The target is a PIN domain-containing protein from a Flavobacteriales bacterium.

Target sequence: MMRVLVDSDVVIAAMAGNEDQSASSTVVMNALSAGAFTGLTTPILLANIMYILGNKWRVSRKYQDRPRVARAMNSLLPMFTLLPVNMADFYASLASEFADLEDAVQHSAAVHAGNVDAILTCNVKDYRTASLP

Starting minibinder: MSKAEKRRELFLGILADLEEELEEAKEKGKYSSFAYDNLVKEDFRVLKGIAAEEGVLSEEEAEEKLEKARKILEELEEIVKRSN

Computed backbone of the complex, before any changes:
Amino acid sequence: MMRVLVDSDVVIAAMAGNEDQSASSTVVMNALSAGAFTGLTTPILLANIMYILGNKWRVSRKYQDRPRVARAMNSLLPMFTLLPVNMADFYASLASEFADLEDAVQHSAAVHAGNVDAILTCNVKDYRTASLP
Amino acid sequence: MSKAEKRRELFLGILADLEEELEEAKEKGKYSSFAYDNLVKEDFRVLKGIAAEEGVLSEEEAEEKLEKARKILEELEEIVKRSN
Repeated sequence: MMRVLVDSDVVIAAMAGNEDQSASSTVVMNALSAGAFTGLTTPILLANIMYILGNKWRVSRKYQDRPRVARAMNSLLPMFTLLPVNMADFYASLASEFADLEDAVQHSAAVHAGNVDAILTCNVKDYRTASLP
Repeated sequence: MSKAEKRRELFLGILADLEEELEEAKEKGKYSSFAYDNLVKEDFRVLKGIAAEEGVLSEEEAEEKLEKARKILEELEEIVKRSN
């Protein structure tokens, strides 16, 4: 079964339901939910999702709608297998030529795992795993 | 606030969230099937669970509000089918 690291922007786009990227992301996320591939994530990607949802759903300028974010996260978390992120991944990011150091950390974690078949992102030009020069 | 009052407040909040999703979907003319199947349906399941808890809602109020929620889901599903 394919093992695919799913970027946070794919997850968020599938939840939005109203953009061109949303349609492609919906297909991917429905396939994930149905068990068509093994969905991978990282602690950083999960934190990004929670951050974006907490900004989307607020009870005030100061406070997020925590119960709403929690319900969404409780639905999403079981769909994923968590890849560890180690200090080595951060050092690799700093030594890399990636424009976005956070993306470099994710890429390093995927390479580190050694069994990631693809990285899916709405911004495909940024990276792919293991099979790229 | 009592436990029952907190559960009632959560119920009403979830129902309001579903109303917001429907209004947004109507404005945009589309809605994600992933969101419908994995977030909206789960919200409805939670509403049914809270409505079954003793002392949170009267039988009459539970029936009325769950029917409202059911209609929201039907309208969202129709939008999903037309847009996916």

All structures and outcomes here were computed, and none has been confirmed by experiment.

The first candidate combined Asp17→Glu, Tyr31→Arg, Ser33→Tyr and Asn38→Arg, and it came out far behind the starting design, our initial reference, in the prediction. Asp17, on the binder's first helix, had formed salt bridges with the target's Arg68 and Arg71. On the second helix, Ser33 had hydrogen-bonded to target Asn30 and Asn38 had met target Ser75 and Met79, while loop residue Tyr31 only grazed the surface. The candidate had no reliable placement on the target, and no single change could be blamed.

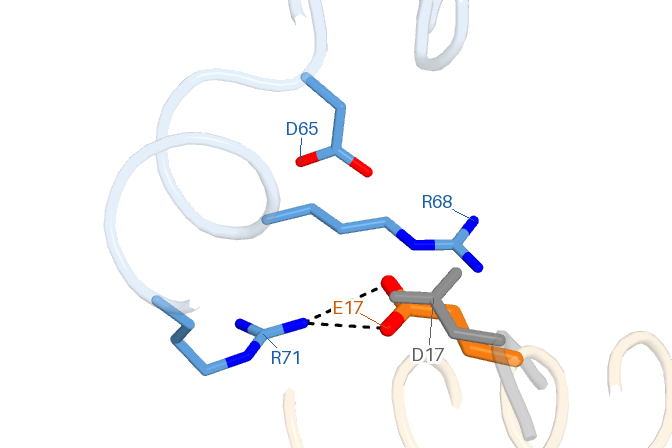
Asp17→Glu beside target Asp65, Arg68 and Arg71, with the old side chain in gray, the new one in orange and target residues in blue. These views use one predicted model apiece and draw its polar contacts as dashes; the discussion ignores those that don't recur across predictions.

Phe34→Ser, made alone, also fell far behind. The ring of Phe34, on the binder's second helix, had rested against the target's Ala14, Met29, Asn30, Leu76 and Met79, a mostly nonpolar patch. Serine is too small and polar to cover such a surface, which probably explains why the complex became uncertain.

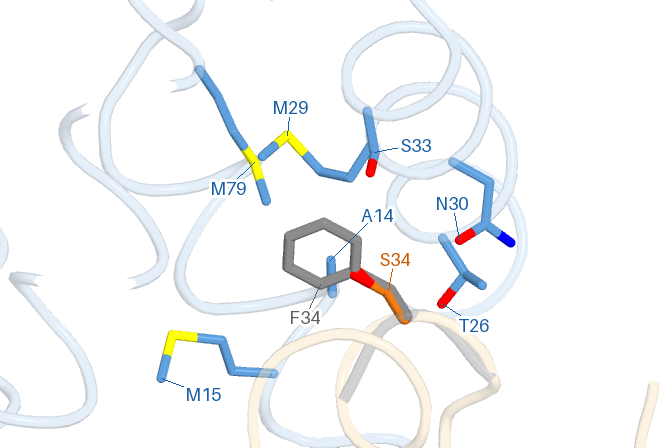
Phe34→Ser laid onto the earlier pose, among target Ala14, Met15, Thr26, Met29, Asn30, Ser33 and Met79.

Pairing Tyr31→Trp with Asp43→Leu put the next candidate far behind the reference, with no dependable binding geometry. Tyr31 had merely brushed target Gly17, whereas Asp43, on the second helix, had made a salt bridge with target Arg71. Leucine cannot replace that charge pairing, though the larger ring in the loop may also have contributed.

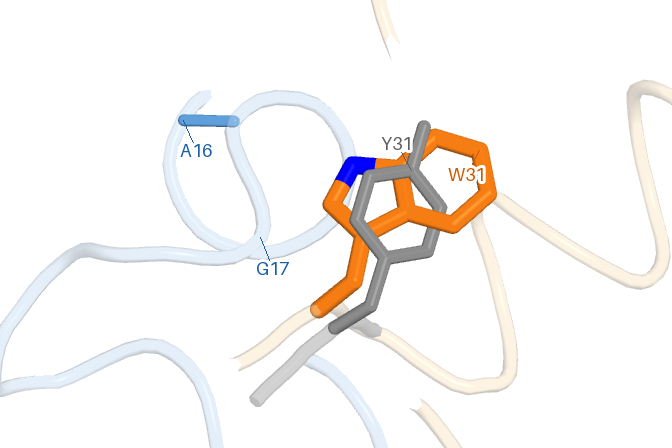
Tyr31→Trp near target Ala16 and Gly17.

With Lys28→Glu, Ser33→Pro, Phe34→Tyr and Lys68→Arg together, the prediction was again far behind and the docking unresolved. The binder's Lys28 had lain against target Asn18, and its Lys68, on the third helix, had no consistent partner. Proline removed the hydroxyl of Ser33, which had been hydrogen-bonded to target Asn30, while tyrosine brought a hydroxyl to the greasy patch around Phe34. Either could have been costly.

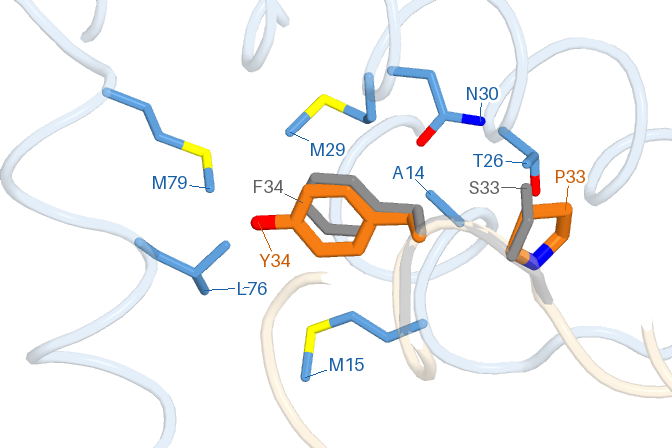
Phe34→Tyr and Ser33→Pro laid onto the earlier pose, with target Ala14, Met15, Thr26, Met29, Asn30, Leu76 and Met79.

Ser32→Asp came out behind. Sitting in the loop before the binder's second helix, serine had hydrogen-bonded to target Thr26 and the backbone of target Ala14. Aspartate kept the bond to Thr26 and added bonds to the target's Ser22 and Gly17 backbone, but lost the one to Ala14. A serine hydroxyl can donate a hydrogen bond and a carboxylate normally cannot, so the new contacts may have been poor compensation.

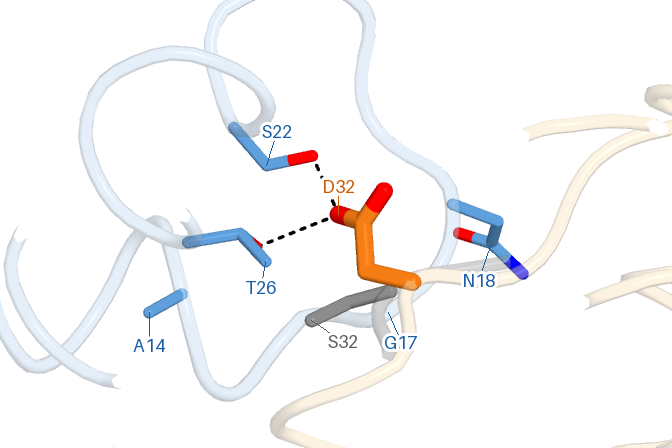
Ser32→Asp with target Ala14, Gly17, Asn18, Ser22 and Thr26.

A candidate carrying Ile14→Phe, Asp17→Glu, Phe34→Tyr and Asn84→His landed far behind. On the first helix, Ile14 had leaned on target Arg71 beside the salt bridges of Asp17, while Asn84, at the chain's end, hardly reached target Thr26. Along with Phe34, both main contact regions were altered at once, and no clear arrangement emerged to show which mattered more.

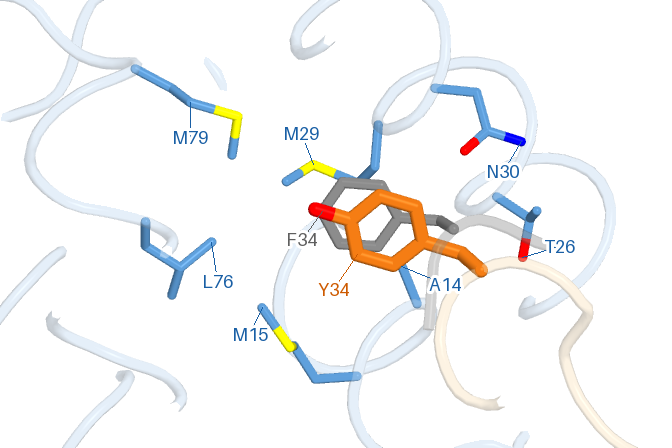
Phe34→Tyr among target Ala14, Met15, Thr26, Met29, Asn30, Leu76 and Met79.

Next came Ile14→Leu, Glu21→Arg, Ser33→His and Ala35→Gly, which together trailed the reference by a wide margin and left the binder's position uncertain. Glu21, on the first helix, had paired with target Arg68, so arginine there would be expected to turn attraction into repulsion. Glycine also removed the methyl group that Ala35 had set against target Met15, and it tends to loosen helices. These remained suspects, as did the changes at positions 14 and 33.

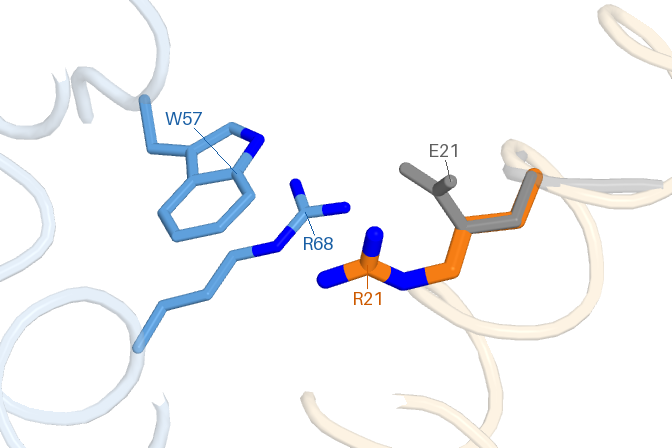
Glu21→Arg laid onto the earlier pose, near target Trp57 and Arg68.

Lys28→Arg with Ser32→Asp came out far behind. Aspartate alone had cost less and still gave a defined complex, which this pair did not. That suggests arginine, replacing the lysine beside target Asn18 at the end of the first helix, added to the loss despite keeping the charge, at least in this combination.

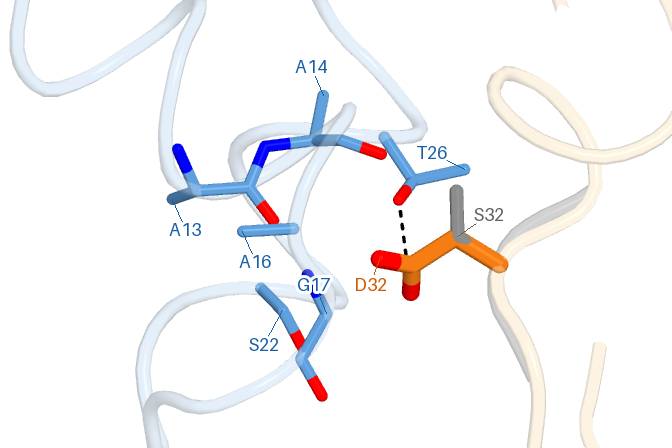
Ser32→Asp with target Ala13, Ala14, Ala16, Gly17, Ser22 and Thr26.

Glu20→Met left the prediction about level. Glutamate had reached from the first helix to form a salt bridge with target Arg68, and methionine found no lasting contact. The bridge was apparently dispensable, perhaps because the binder's Asp17 and Glu21 already engaged the same arginine.

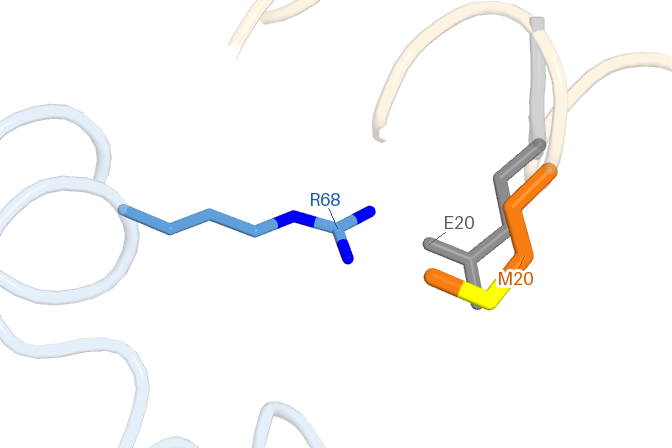
Glu20→Met near target Arg68.

Phe34→Ile and Asp43→Tyr together dropped far behind, without a trustworthy fit to the target. Isoleucine is nonpolar, but shorter than phenylalanine and without its flat face, so it may have covered the patch around target Met29 and Met79 poorly. Tyrosine meanwhile removed the charge facing target Arg71, and the two effects could not be separated.

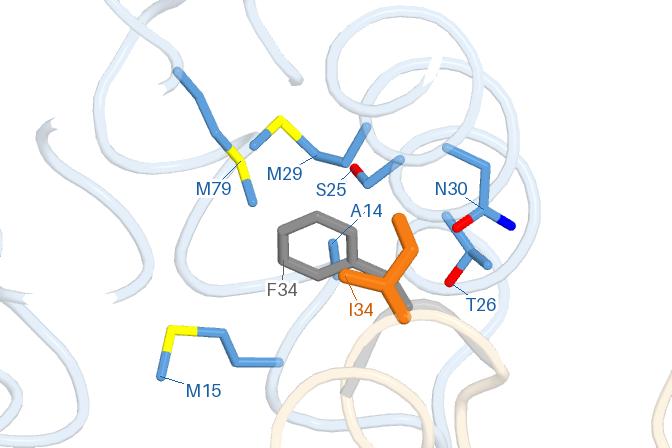
Phe34→Ile laid onto the earlier pose, among target Ala14, Met15, Ser25, Thr26, Met29, Asn30 and Met79.

After Glu42→Asp, the candidate was roughly even with the reference. Glutamate, on the second helix, had only skimmed target Ser75, and the shorter aspartate hydrogen-bonded to it. Elsewhere the binder's Ser32 lost its bond to target Thr26, so gain and loss may have cancelled. The change was not kept.

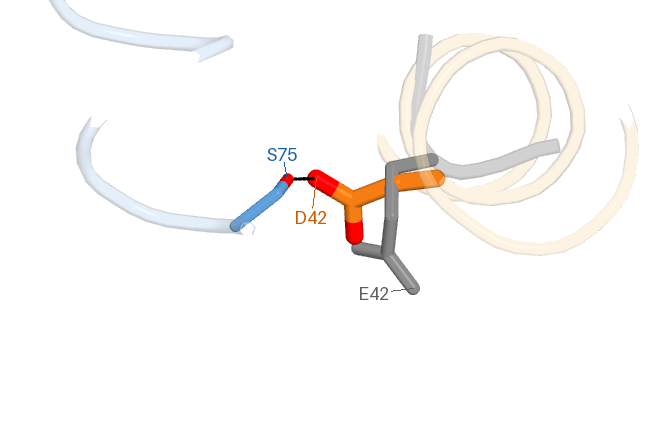
Glu42→Asp beside target Ser75.

On its own, Ile14→Phe came out behind in the prediction. Isoleucine had nestled against target Arg71, and with phenylalanine the binder's placement became doubtful. The larger, rigid ring may have been awkward beside an arginine that also served the binder's Asp17 and Asp43.

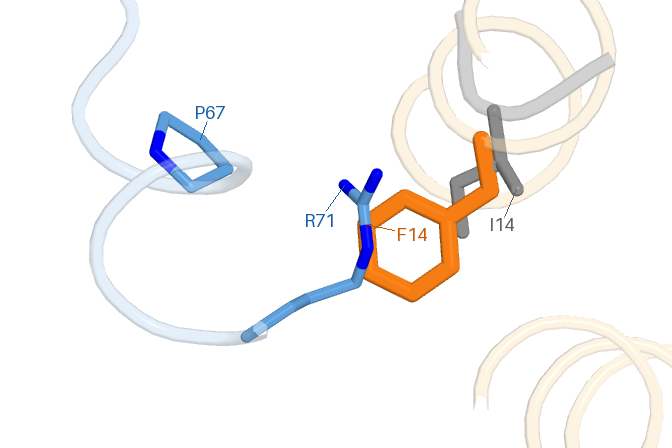
Ile14→Phe near target Pro67 and Arg71.

Ala35→Arg came out ahead. Alanine, early in the second helix, had touched only target Met15. Arginine kept that contact, extended along target Ala16 and hydrogen-bonded to the Met15 backbone. The binder's Phe34 also gained contact with target Thr26 and its Leu39 with target Trp57, while its Lys30 left target Asn18. A long side chain with a hydrogen-bonding tip seems to have suited this spot, despite the nearby positive charge of target Lys56. This candidate became the reference.

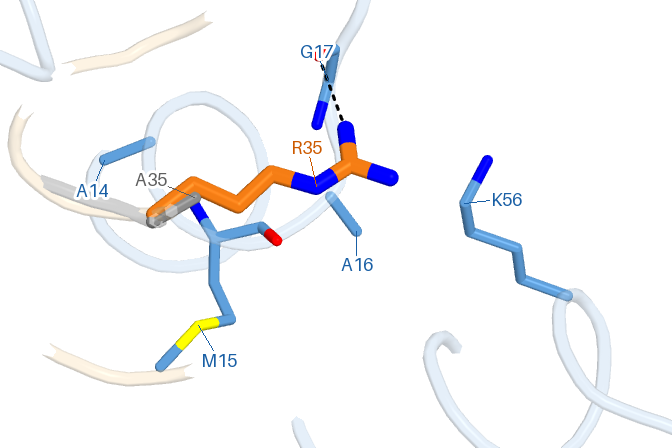
Ala35→Arg with target Ala14, Met15, Ala16, Gly17 and Lys56.

Building on it, Leu10→Glu and Lys48→Glu moved the prediction ahead again, and both were kept. Leu10, on the first helix, had been at the fringe of target Arg71, while Lys48, on the second, had no regular partner. Neither glutamate made a persistent contact, so the contacts did not explain the gain. A more negative binder might suit this arginine-bearing surface, but that is conjecture.

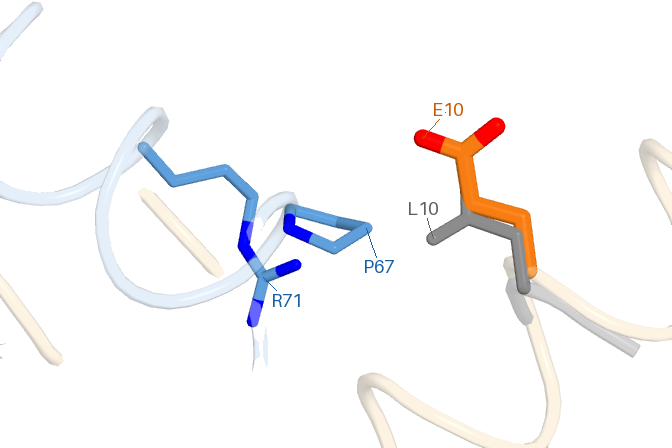
Leu10→Glu near target Pro67 and Arg71.

The combination of Glu20→Asp, Asp37→Asn, Glu42→Pro and Val46→Ile came out ahead of that reference and replaced it. Asp20 preserved the salt bridge to target Arg68, Asn37 stayed clear of the target, and Pro42 only grazed target Ser75. Ile46, on the second helix, settled against target Arg71, which valine had scarcely reached. The binder's Asp43 also nestled against that arginine, and its Leu39 picked up contact with target Met15. Closer packing is a plausible explanation, although no change could be credited individually.

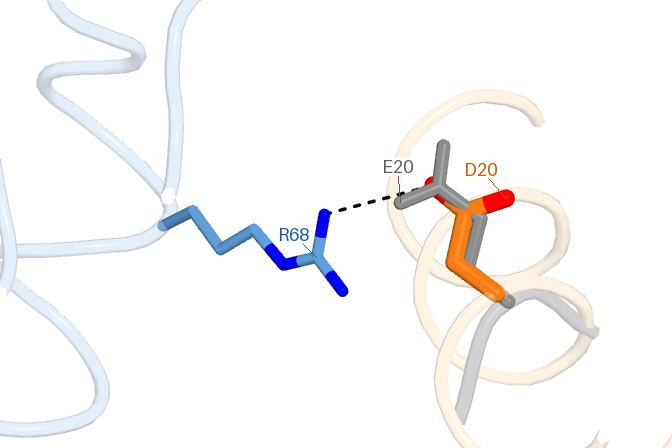
Glu20→Asp beside target Arg68.

Glu24→Asp with Asp43→Leu fell far behind the updated reference and gave no reliable complex. Glu24, on the first helix, had been forming a salt bridge with target Lys56, which a shorter side chain might struggle to reach. Leucine again removed the salt bridge to target Arg71. Every candidate that replaced Asp43 fared badly, though each carried another change too.

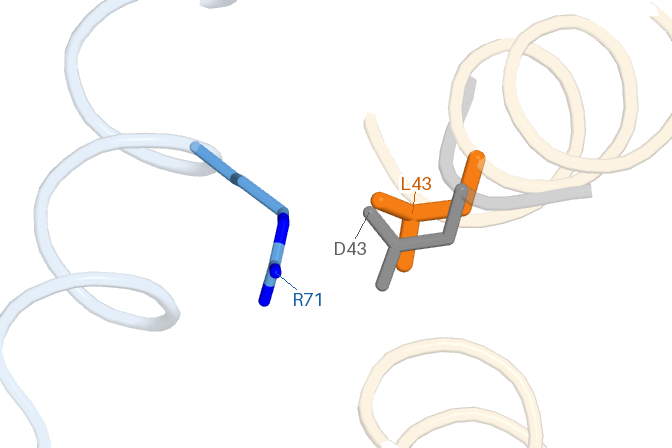
Asp43→Leu beside target Arg71.

The best design overall therefore carried Leu10→Glu, Glu20→Asp, Ala35→Arg, Asp37→Asn, Glu42→Pro, Val46→Ile and Lys48→Glu. It came out far ahead of the start in the prediction, with a confidently modelled interface.

Final minibinder: MSKAEKRREEFLGILADLEDELEEAKEKGKYSSFRYNNLVKPDFRILEGIAAEEGVLSEEEAEEKLEKARKILEELEEIVKRSN

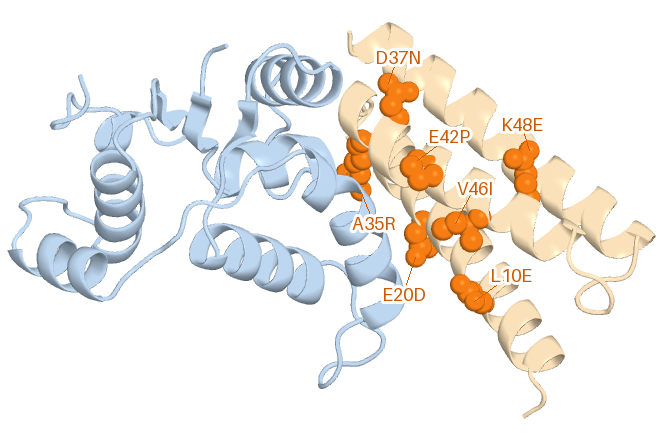
The final complex, with the target in pale blue, the binder in pale orange and side chains that differ from the start as orange spheres.

Against this target, the predictions favor a binder that covers a nonpolar patch and offers acids to the basic residues nearby. Phenylalanine at binder position 34 filled the patch around target Met15, Met29, Leu76 and Met79, supported by the binder's Leu39 and by Arg35 reaching the target's Met15 backbone. Small hydrogen-bonding side chains at binder positions 32 and 33 met target Ala14, Thr26 and Asn30, while the binder's Asn38 lay against target Ser75 and Met79. Acids at binder positions 17, 21, 24 and 43 paired with target Arg68, Arg71 and Lys56, and isoleucines at 14 and 46 flanked that Arg71. Binder positions 20 and 42 were more forgiving.

The clearest things to avoid, on these predictions, are a small polar residue at binder position 34, aspartate at 32 and phenylalanine at 14. Other replacements of Phe34 or Ser33, lengthening Asp17, removing the acid at 43 and reversing the charge at 21 also look risky, although those were seen only alongside other changes.